Q: The target is the methanesulfonate monooxygenase ferredoxin subunit: MSWTYLCDAADVAPNSLKLVDANDIRVVVANYGSGFRAIPPICPHMEEPLDESGVIANCVLTCTKHLWAWNLISLELLGETEKPLKTYELKEEDGKLLAFIAEELTYDFEEEDDMDDDFFSKS

The starting antibody Fv, numbered sequentially along each chain, is: VH: QVQLVQSGAEVKKPGASVKVSCKASGYTFTKYWMHWVRQAPGQGLEWMGYIRPSNGKTKYNEKFKGKATMTSDTSASTAYMELSSLRSDDTAVYYCARRSPRDPYFGYWGQGTTVTVSS VL: DIVMTQSPSTLSASVGDRVTITCKASQSVFDILAWYQQKPGKAPKLLISDASSLQSGVPSRFSGSGSGTEFTLTISSLQPDDFATYFCQQAFPFQRTFGQGTKLEIK

Modelled complex:
């Protein structure tokens, strides 16, 4: 557990997300314009890859599949969001983004929490 | 199969209140937010807000704060919307709606409840 | 609030015609846009999610395109069952806003 290099700050455009591999741990870097966040690669709601389903506007990250959203400055839960966004501590040194990775941050996805009776009843 | 069955039409006088029900079946009622949408005569659709039946948490469109109160009864798998201090411009069809399983859009709708406010 | 503006408000067409309905958002909604069909006295029916994804059971003559602020619904060969009112709807991020509707009438 140490400060781990993620990517150069210039590699992540404003209002974009970048999936990086940090010592076999996948991390998403979010640039919200006035700052950065380092987060787990999947949405806390369901296993949606945030580098694909996530959008950033007005410092808010939204997962477009079910519209769970978080303010990236305050980490406030917005809209229908029911779980907090986990974050790695992040710093920038000499144009490089580093995260303190003590352990891989993950979410619990119980099968009954992910099941949708309507989804299966249509098959 | 998912079904949302709403209560029947209501005729009310100005100043009264009305409570519309939406009985859900064919899915686990507590796993989805229930939305309410209104449609005034000859007009488009307006989203009013939603309730999470598992804990009663609500969010309202600002336009309807103080006008609408959303509740639910999990033992009856039924969502409710109460409109207070009715005015003639509250005359509309009121729908309950639920999102599709894999996206945030309304795949399931009630048949609508017509509320008429007239003196 | 995001304003959704549809055009035209009314469209007259014949069976077999190709028709296009446009929806413009007052600011970017990315691709977080749906299209609904509504017949008189009925609830809306979801046709298209995420600007372009057809819902199960929707005929392939329906298609959607666009992103950001401008979106289109196209019916490639109009059928008698397609005469209805069509609404676009954005869902980004905290409020849902519908367009005012486009009434598609038989010519």
């Amino acid at each position: 557990m140490s400060w781990t290099y993620l990517c150069d700050a210039a590699d992540v455009a404003p209002n974009s997300l970048k999936l990086v591999d940090a010592n076999d741990i996948r991390v998403v870097v979010a640039n919200y314009g006035s700052g950065f966040r380092a987060i787990p690669p999947i949405c806390p709601h369901m296993e949606e890859p945030l580098d694909e389903s996530g959008v950033i506007a007005n410092c808010v990250l939204t997962c477009t599949k079910h519209l769970w959203a978080w303010n990236l400055i305050s980490l406030e839960l917005l809209g229908e969001t029911e779980k907090p966004l986990k974050t790695y501590e992040l710093k920038e040194e000499d144009g490089k983004l580093l995260a303190f990775i003590a352990e891989e941050l993950t979410y619990d996805f119980e099968e009954e929490d992910d099941m949708d009776d309507d989804f299966f009843s249509k098959s | 199969q998912v079904q949302l069955v709403q209560s029947g039409a209501e005729v009310k006088k100005p100043g009264a209140s009305v409570k519309v029900s939406c009985k859900a079946s064919g899915y686990t009622f507590t796993k989805y937010w229930m939305h309410w949408v209104r449609q005034a005569p000859g007009q488009g659709l307006e989203w009013m807000g939603y309730i999470r039946p598992s804990n009663g948490k609500t969010k309202y469109n600002e336009k309807f704060k103080g006008k609408a109160t959303m509740t639910s009864d999990t033992s009856a798998s039924t969502a409710y919307m109460e409109l207070s201090s009715l005015r003639s411009d509250d005359t509309a069809v009121y729908y309950c709606a639920r999102r599709s399983p894999r996206d945030p859009y309304f795949g399931y709708w009630g048949q609508g409840t017509t509320v008429t406010v007239s003196s | 609030d995001i304003v959704m503006t549809q055009s035209p408000s009314t469209l007259s067409a014949s069976v077999g015609d190709r028709v296009t309905i446009t929806c413009k958002a007052s600011q970017s909604v990315f691709d977080i846009l749906a299209w609904y069909q509504q017949k008189p006295g009925k609830a809306p029916k979801l046709l298209i999610s995420d600007a372009s994804s057809l819902q199960s059971g929707v005929p392939s003559r329906f298609s959607g395109s666009g992103s950001g602020t401008e979106f289109t619904l196209t019916i490639s060969s109009l059928q008698p069952d397609d005469f209805a009112t069509y609404f676009c709807q954005q869902a980004f991020p905290f409020q849902r806003t519908f367009g005012q509707g486009t009434k598609l009438e038989i010519k």

A: The structures and the effect of every mutation are computed predictions, not measurements.

Q: What do heavy-chain Y32H and P101R do?

A: They are expected to enhance affinity, and this mutant becomes the reference. H32 hydrogen-bonds to target D113, where tyrosine had no steady partner. R101 keeps the backbone bond to target H66, adds one to D116 and lies against E112. Positive charge plausibly suits this acidic stretch, though neither mutation is isolated.

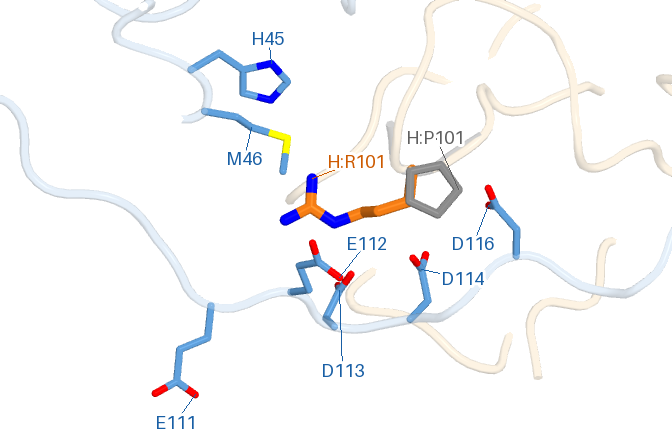
Heavy-chain P101R near target E112 and D116, with the old side chain gray, the new orange and target residues blue. Throughout, dashed lines are the polar contacts of just the one model drawn; the discussion ignores those that don't recur across predictions.

Q: And heavy-chain R102S and P104A with light-chain Q55M?

A: This mutant is superior by the score and becomes the reference. Alanine, unlike proline, has a backbone NH, which may explain its new bond to the target K65 backbone. S102 gives up a salt bridge to target E112, and M55 only grazes the target.

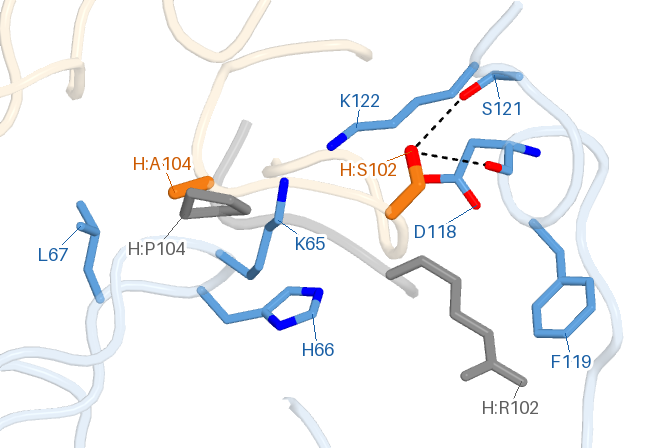
Heavy-chain R102S and P104A beside target K65, H66 and L67.

Q: What about light-chain A91L, F92L and F94I?

A: They are predicted to be damaging. The two rings rested on target A57, T62, A69 and L78, and their smaller replacements lose nearly all that contact, probably for lack of reach. Position 91 remains peripheral.

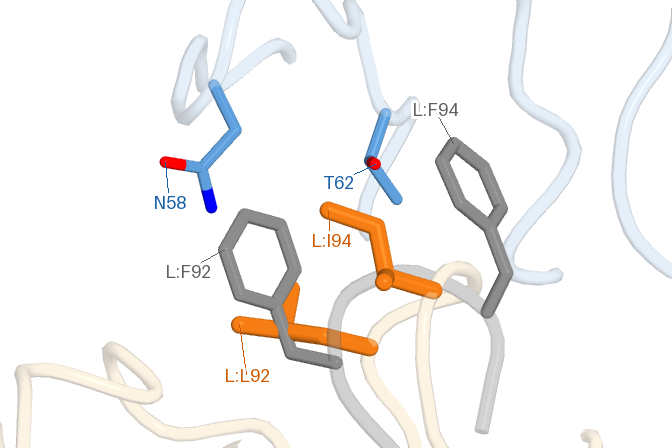
Light-chain F94I and F92L near target N58 and T62.

Q: Heavy-chain T28S with light-chain R96L?

A: The pair is expected to reduce affinity greatly. T28 only brushed the target, whereas R96 formed a salt bridge with target E80. Leucine cannot replace that, making it the likelier cause.

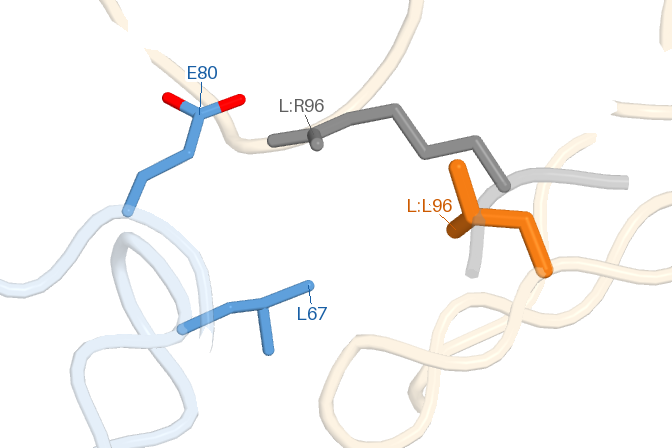
Light-chain R96L with target L67 and E80.

Q: How does heavy-chain W33Y fare with light-chain A91L and F92L?

A: It is far inferior by the score. Y33 stays against target E80 but loses tryptophan's hydrogen bond to E82. L91 gains contact with target L67, while L92 largely leaves A57 and T62. The pose shifts too, so blame is hard to assign.

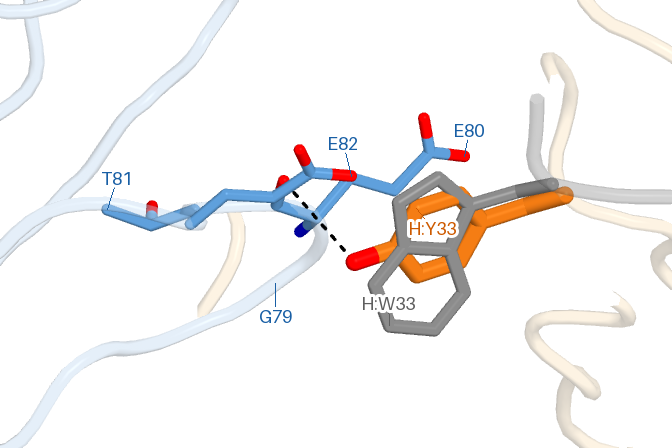
Heavy-chain W33Y beside target E80 and E82.

Q: What of heavy-chain R101Q and S102Y with light-chain R96K?

A: They are predicted to be very damaging. Neutral Q101 loses the salt bridge to target E112 and the backbone bond to H66. Y102 gains contact with target F119, and K96 still pairs with E80. The lost charge may matter, but the other mutations cannot be cleared.

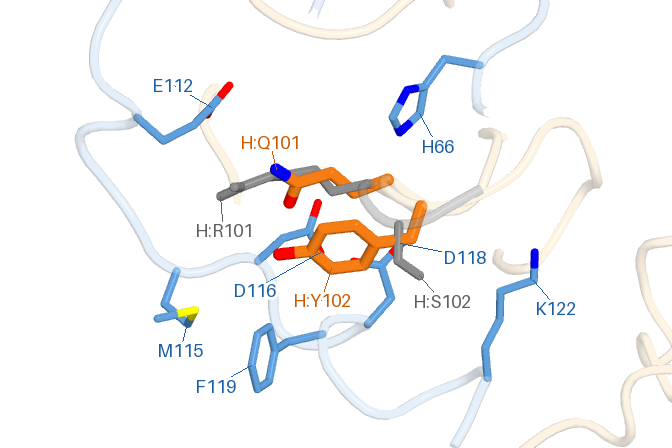
Heavy-chain R101Q and S102Y near target E112, D116 and F119.

Q: And heavy-chain W33K with H35K?

A: Predicted affinity falls sharply. K33 forms salt bridges with target E82 and D114, and K35 turns a hydrogen bond with E80 into another. However, the ring that lay against E80 and E82 is gone and the pose shifts. Added charge pairs apparently cannot compensate.

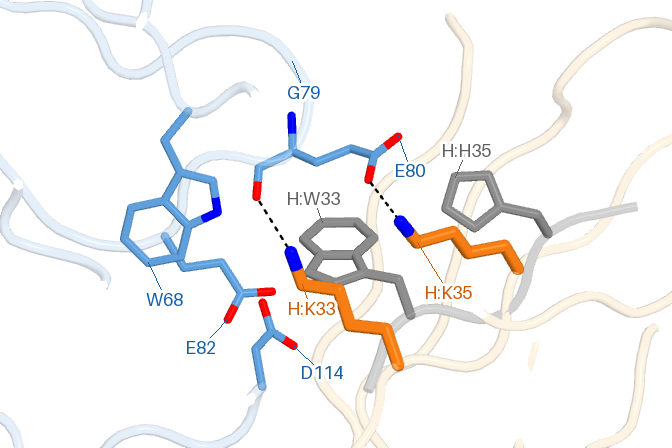
Heavy-chain W33K and H35K among target E80, E82 and D114.

Q: Heavy-chain K57L with light-chain A91L and F92L?

A: These are predicted to be tolerated, with little change, so the reference stays. K57 had only a glancing contact to lose. L92 again mostly withdraws from target A57 and T62, suggesting that this loss alone does not explain the earlier setbacks.

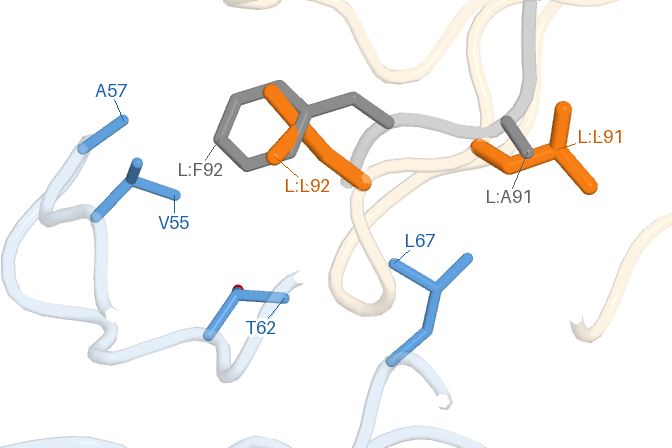
Light-chain F92L and A91L near target A57, T62 and L67.

Q: What happens with heavy-chain S100I plus light-chain D50R and F92G?

A: They are expected to reduce affinity. D50 formed a salt bridge with target K65, and arginine puts a like charge there instead. Glycine removes the ring's contact with target A57 and T62. These costs seem to outweigh I100's new contacts with target F119 and F120.

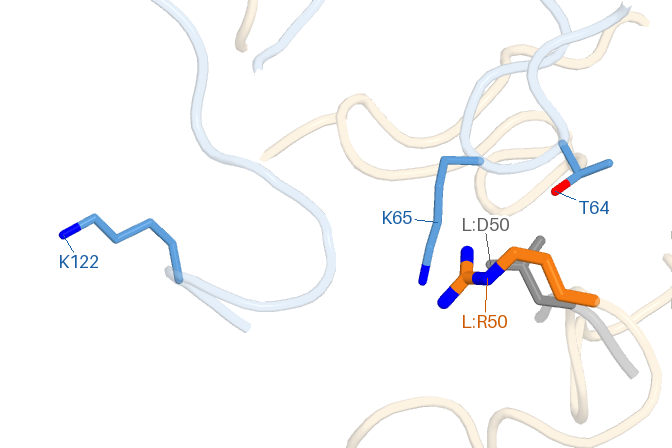
Light-chain D50R near target T64, K65 and K122.

Q: How about heavy-chain H32Y, W33Y and R101K?

A: The mutant is about level by the score and is not kept. Y32, like histidine, scarcely meets the target. Y33 preserves tryptophan's contact with target E80 and hydrogen bond to E82, while K101 keeps a positive charge near E112, though without the salt bridge. The chemistry seems largely conserved.

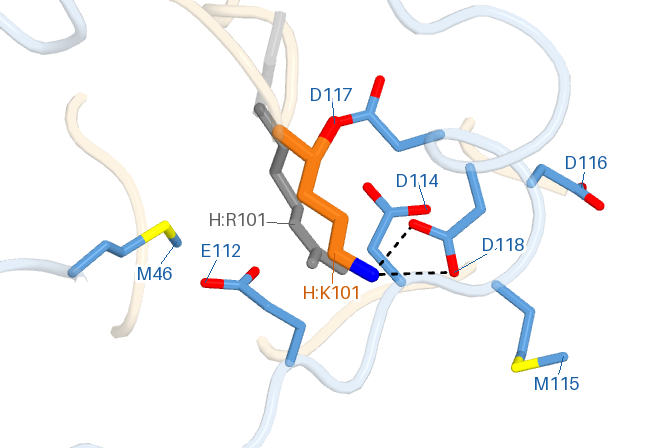
Heavy-chain R101K near target E112, D117 and D118.

Q: And heavy-chain H32Y, W33Y and F106W?

A: This set is predicted to be advantageous and becomes the reference. Y32 hydrogen-bonds to target D114, which histidine only grazed, and Y33 holds E80 and E82. As the pose shifts, heavy-chain R101 and S102 gain backbone bonds to target D116, while heavy-chain R99 loses its salt bridge to E80. Neither residue at 106 makes steady target contact, so any effect there is presumably indirect.

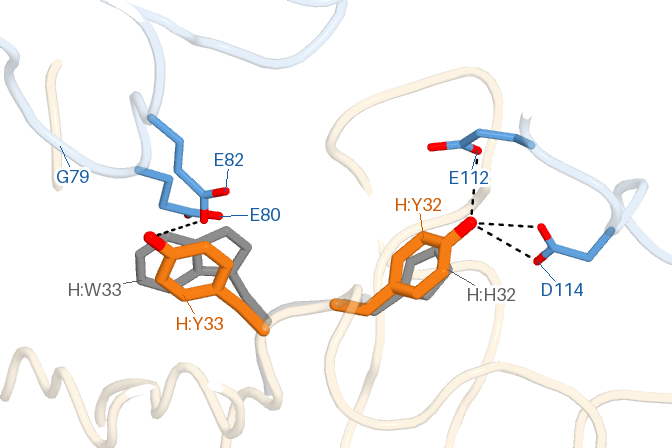
Heavy-chain W33Y and H32Y beside target E80, E82 and D114.

Q: What do heavy-chain Y50Q and R99S do?

A: They are expected to reduce affinity substantially. Q50 keeps tyrosine's contact with target E80 and adds a hydrogen bond, but short S99 no longer reaches H66. Contacts with target D114 and F119 are also lost, so R99 may help position its loop.

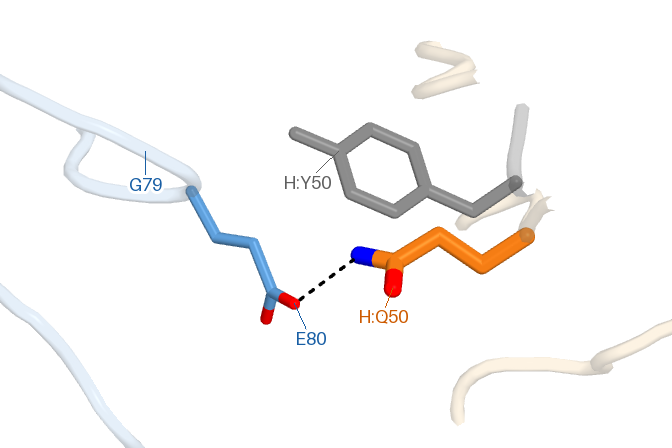
Heavy-chain Y50Q with target G79 and E80.

Q: Heavy-chain R98H with S102N?

A: That mutant is inferior by the score. H98 brushes target M115, where arginine had no steady contact. N102 trades serine's bonds to target D116 for a backbone bond to K65. Neighboring bonds to D114 and D116 disappear too, which may explain the decline.

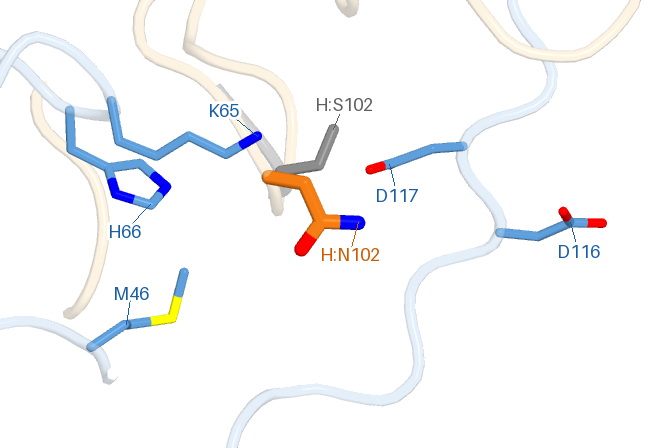
Heavy-chain S102N near target K65, H66 and D116.

Q: And heavy-chain Y33K, R52K and S100N?

A: They are predicted to be severely damaging. Both lysines form salt bridges with target E82, as R52 did, but the ring against E80 is gone, and N100 loses serine's contact with target F119. Lysine again seems a poor substitute for an aromatic residue at 33, although it never appears alone.

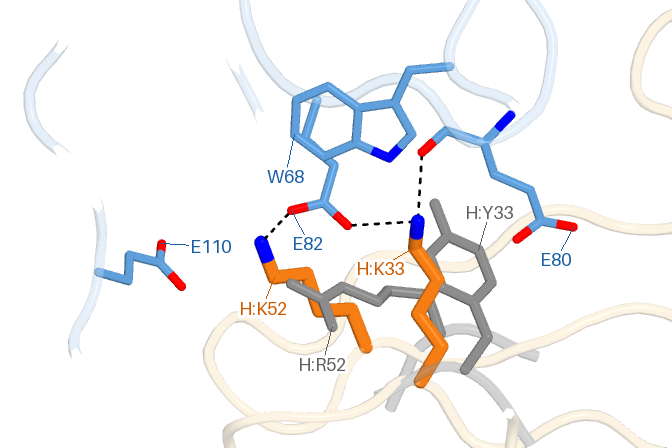
Heavy-chain Y33K and R52K beside target E80 and E82.

Q: Which design is best overall?

A: The one with heavy-chain W33Y, P101R, R102S, P104A and F106W plus light-chain Q55M, with heavy-chain 32 back to tyrosine. It is far superior to the start by the score: VH: QVQLVQSGAEVKKPGASVKVSCKASGYTFTKYYMHWVRQAPGQGLEWMGYIRPSNGKTKYNEKFKGKATMTSDTSASTAYMELSSLRSDDTAVYYCARRSRSDAYWGYWGQGTTVTVSS VL: DIVMTQSPSTLSASVGDRVTITCKASQSVFDILAWYQQKPGKAPKLLISDASSLMSGVPSRFSGSGSGTEFTLTISSLQPDDFATYFCQQAFPFQRTFGQGTKLEIK

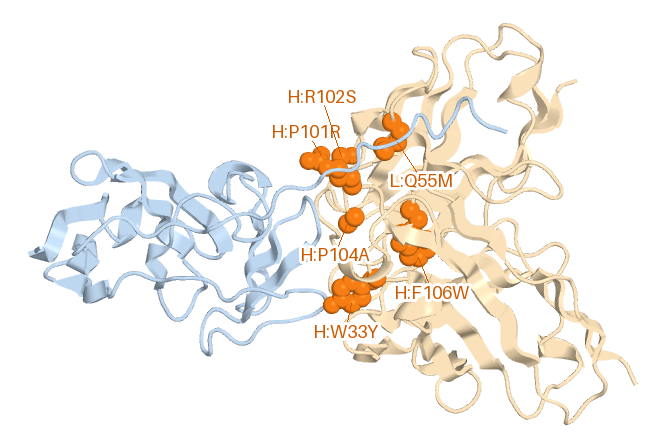
The final complex, with the target pale blue, the binder pale orange and side chains that differ from the start as orange spheres.

Q: What does this target want from a binder?

A: The mutations come in groups, so single-position preferences are inferences. Around target E80 and E82, the predictions favor aromatic residues at heavy-chain 33 and 50, alongside heavy-chain R52 and light-chain R96. Along target E112 to D116, they favor a positive residue at heavy-chain 101 and hydrogen bonds from heavy-chain Y32 and S102. Target K65 and H66 suit heavy-chain R99 and A104, with an acidic light-chain D50. Light-chain F94 covers the nonpolar patch at target A69 and L78, while light-chain F92 seems more negotiable.

The predictions disfavor mutants that put lysine at heavy-chain 33, remove the charge from heavy-chain 99 or 101 or light-chain 96, shrink light-chain F94, or place a positive residue opposite target K65.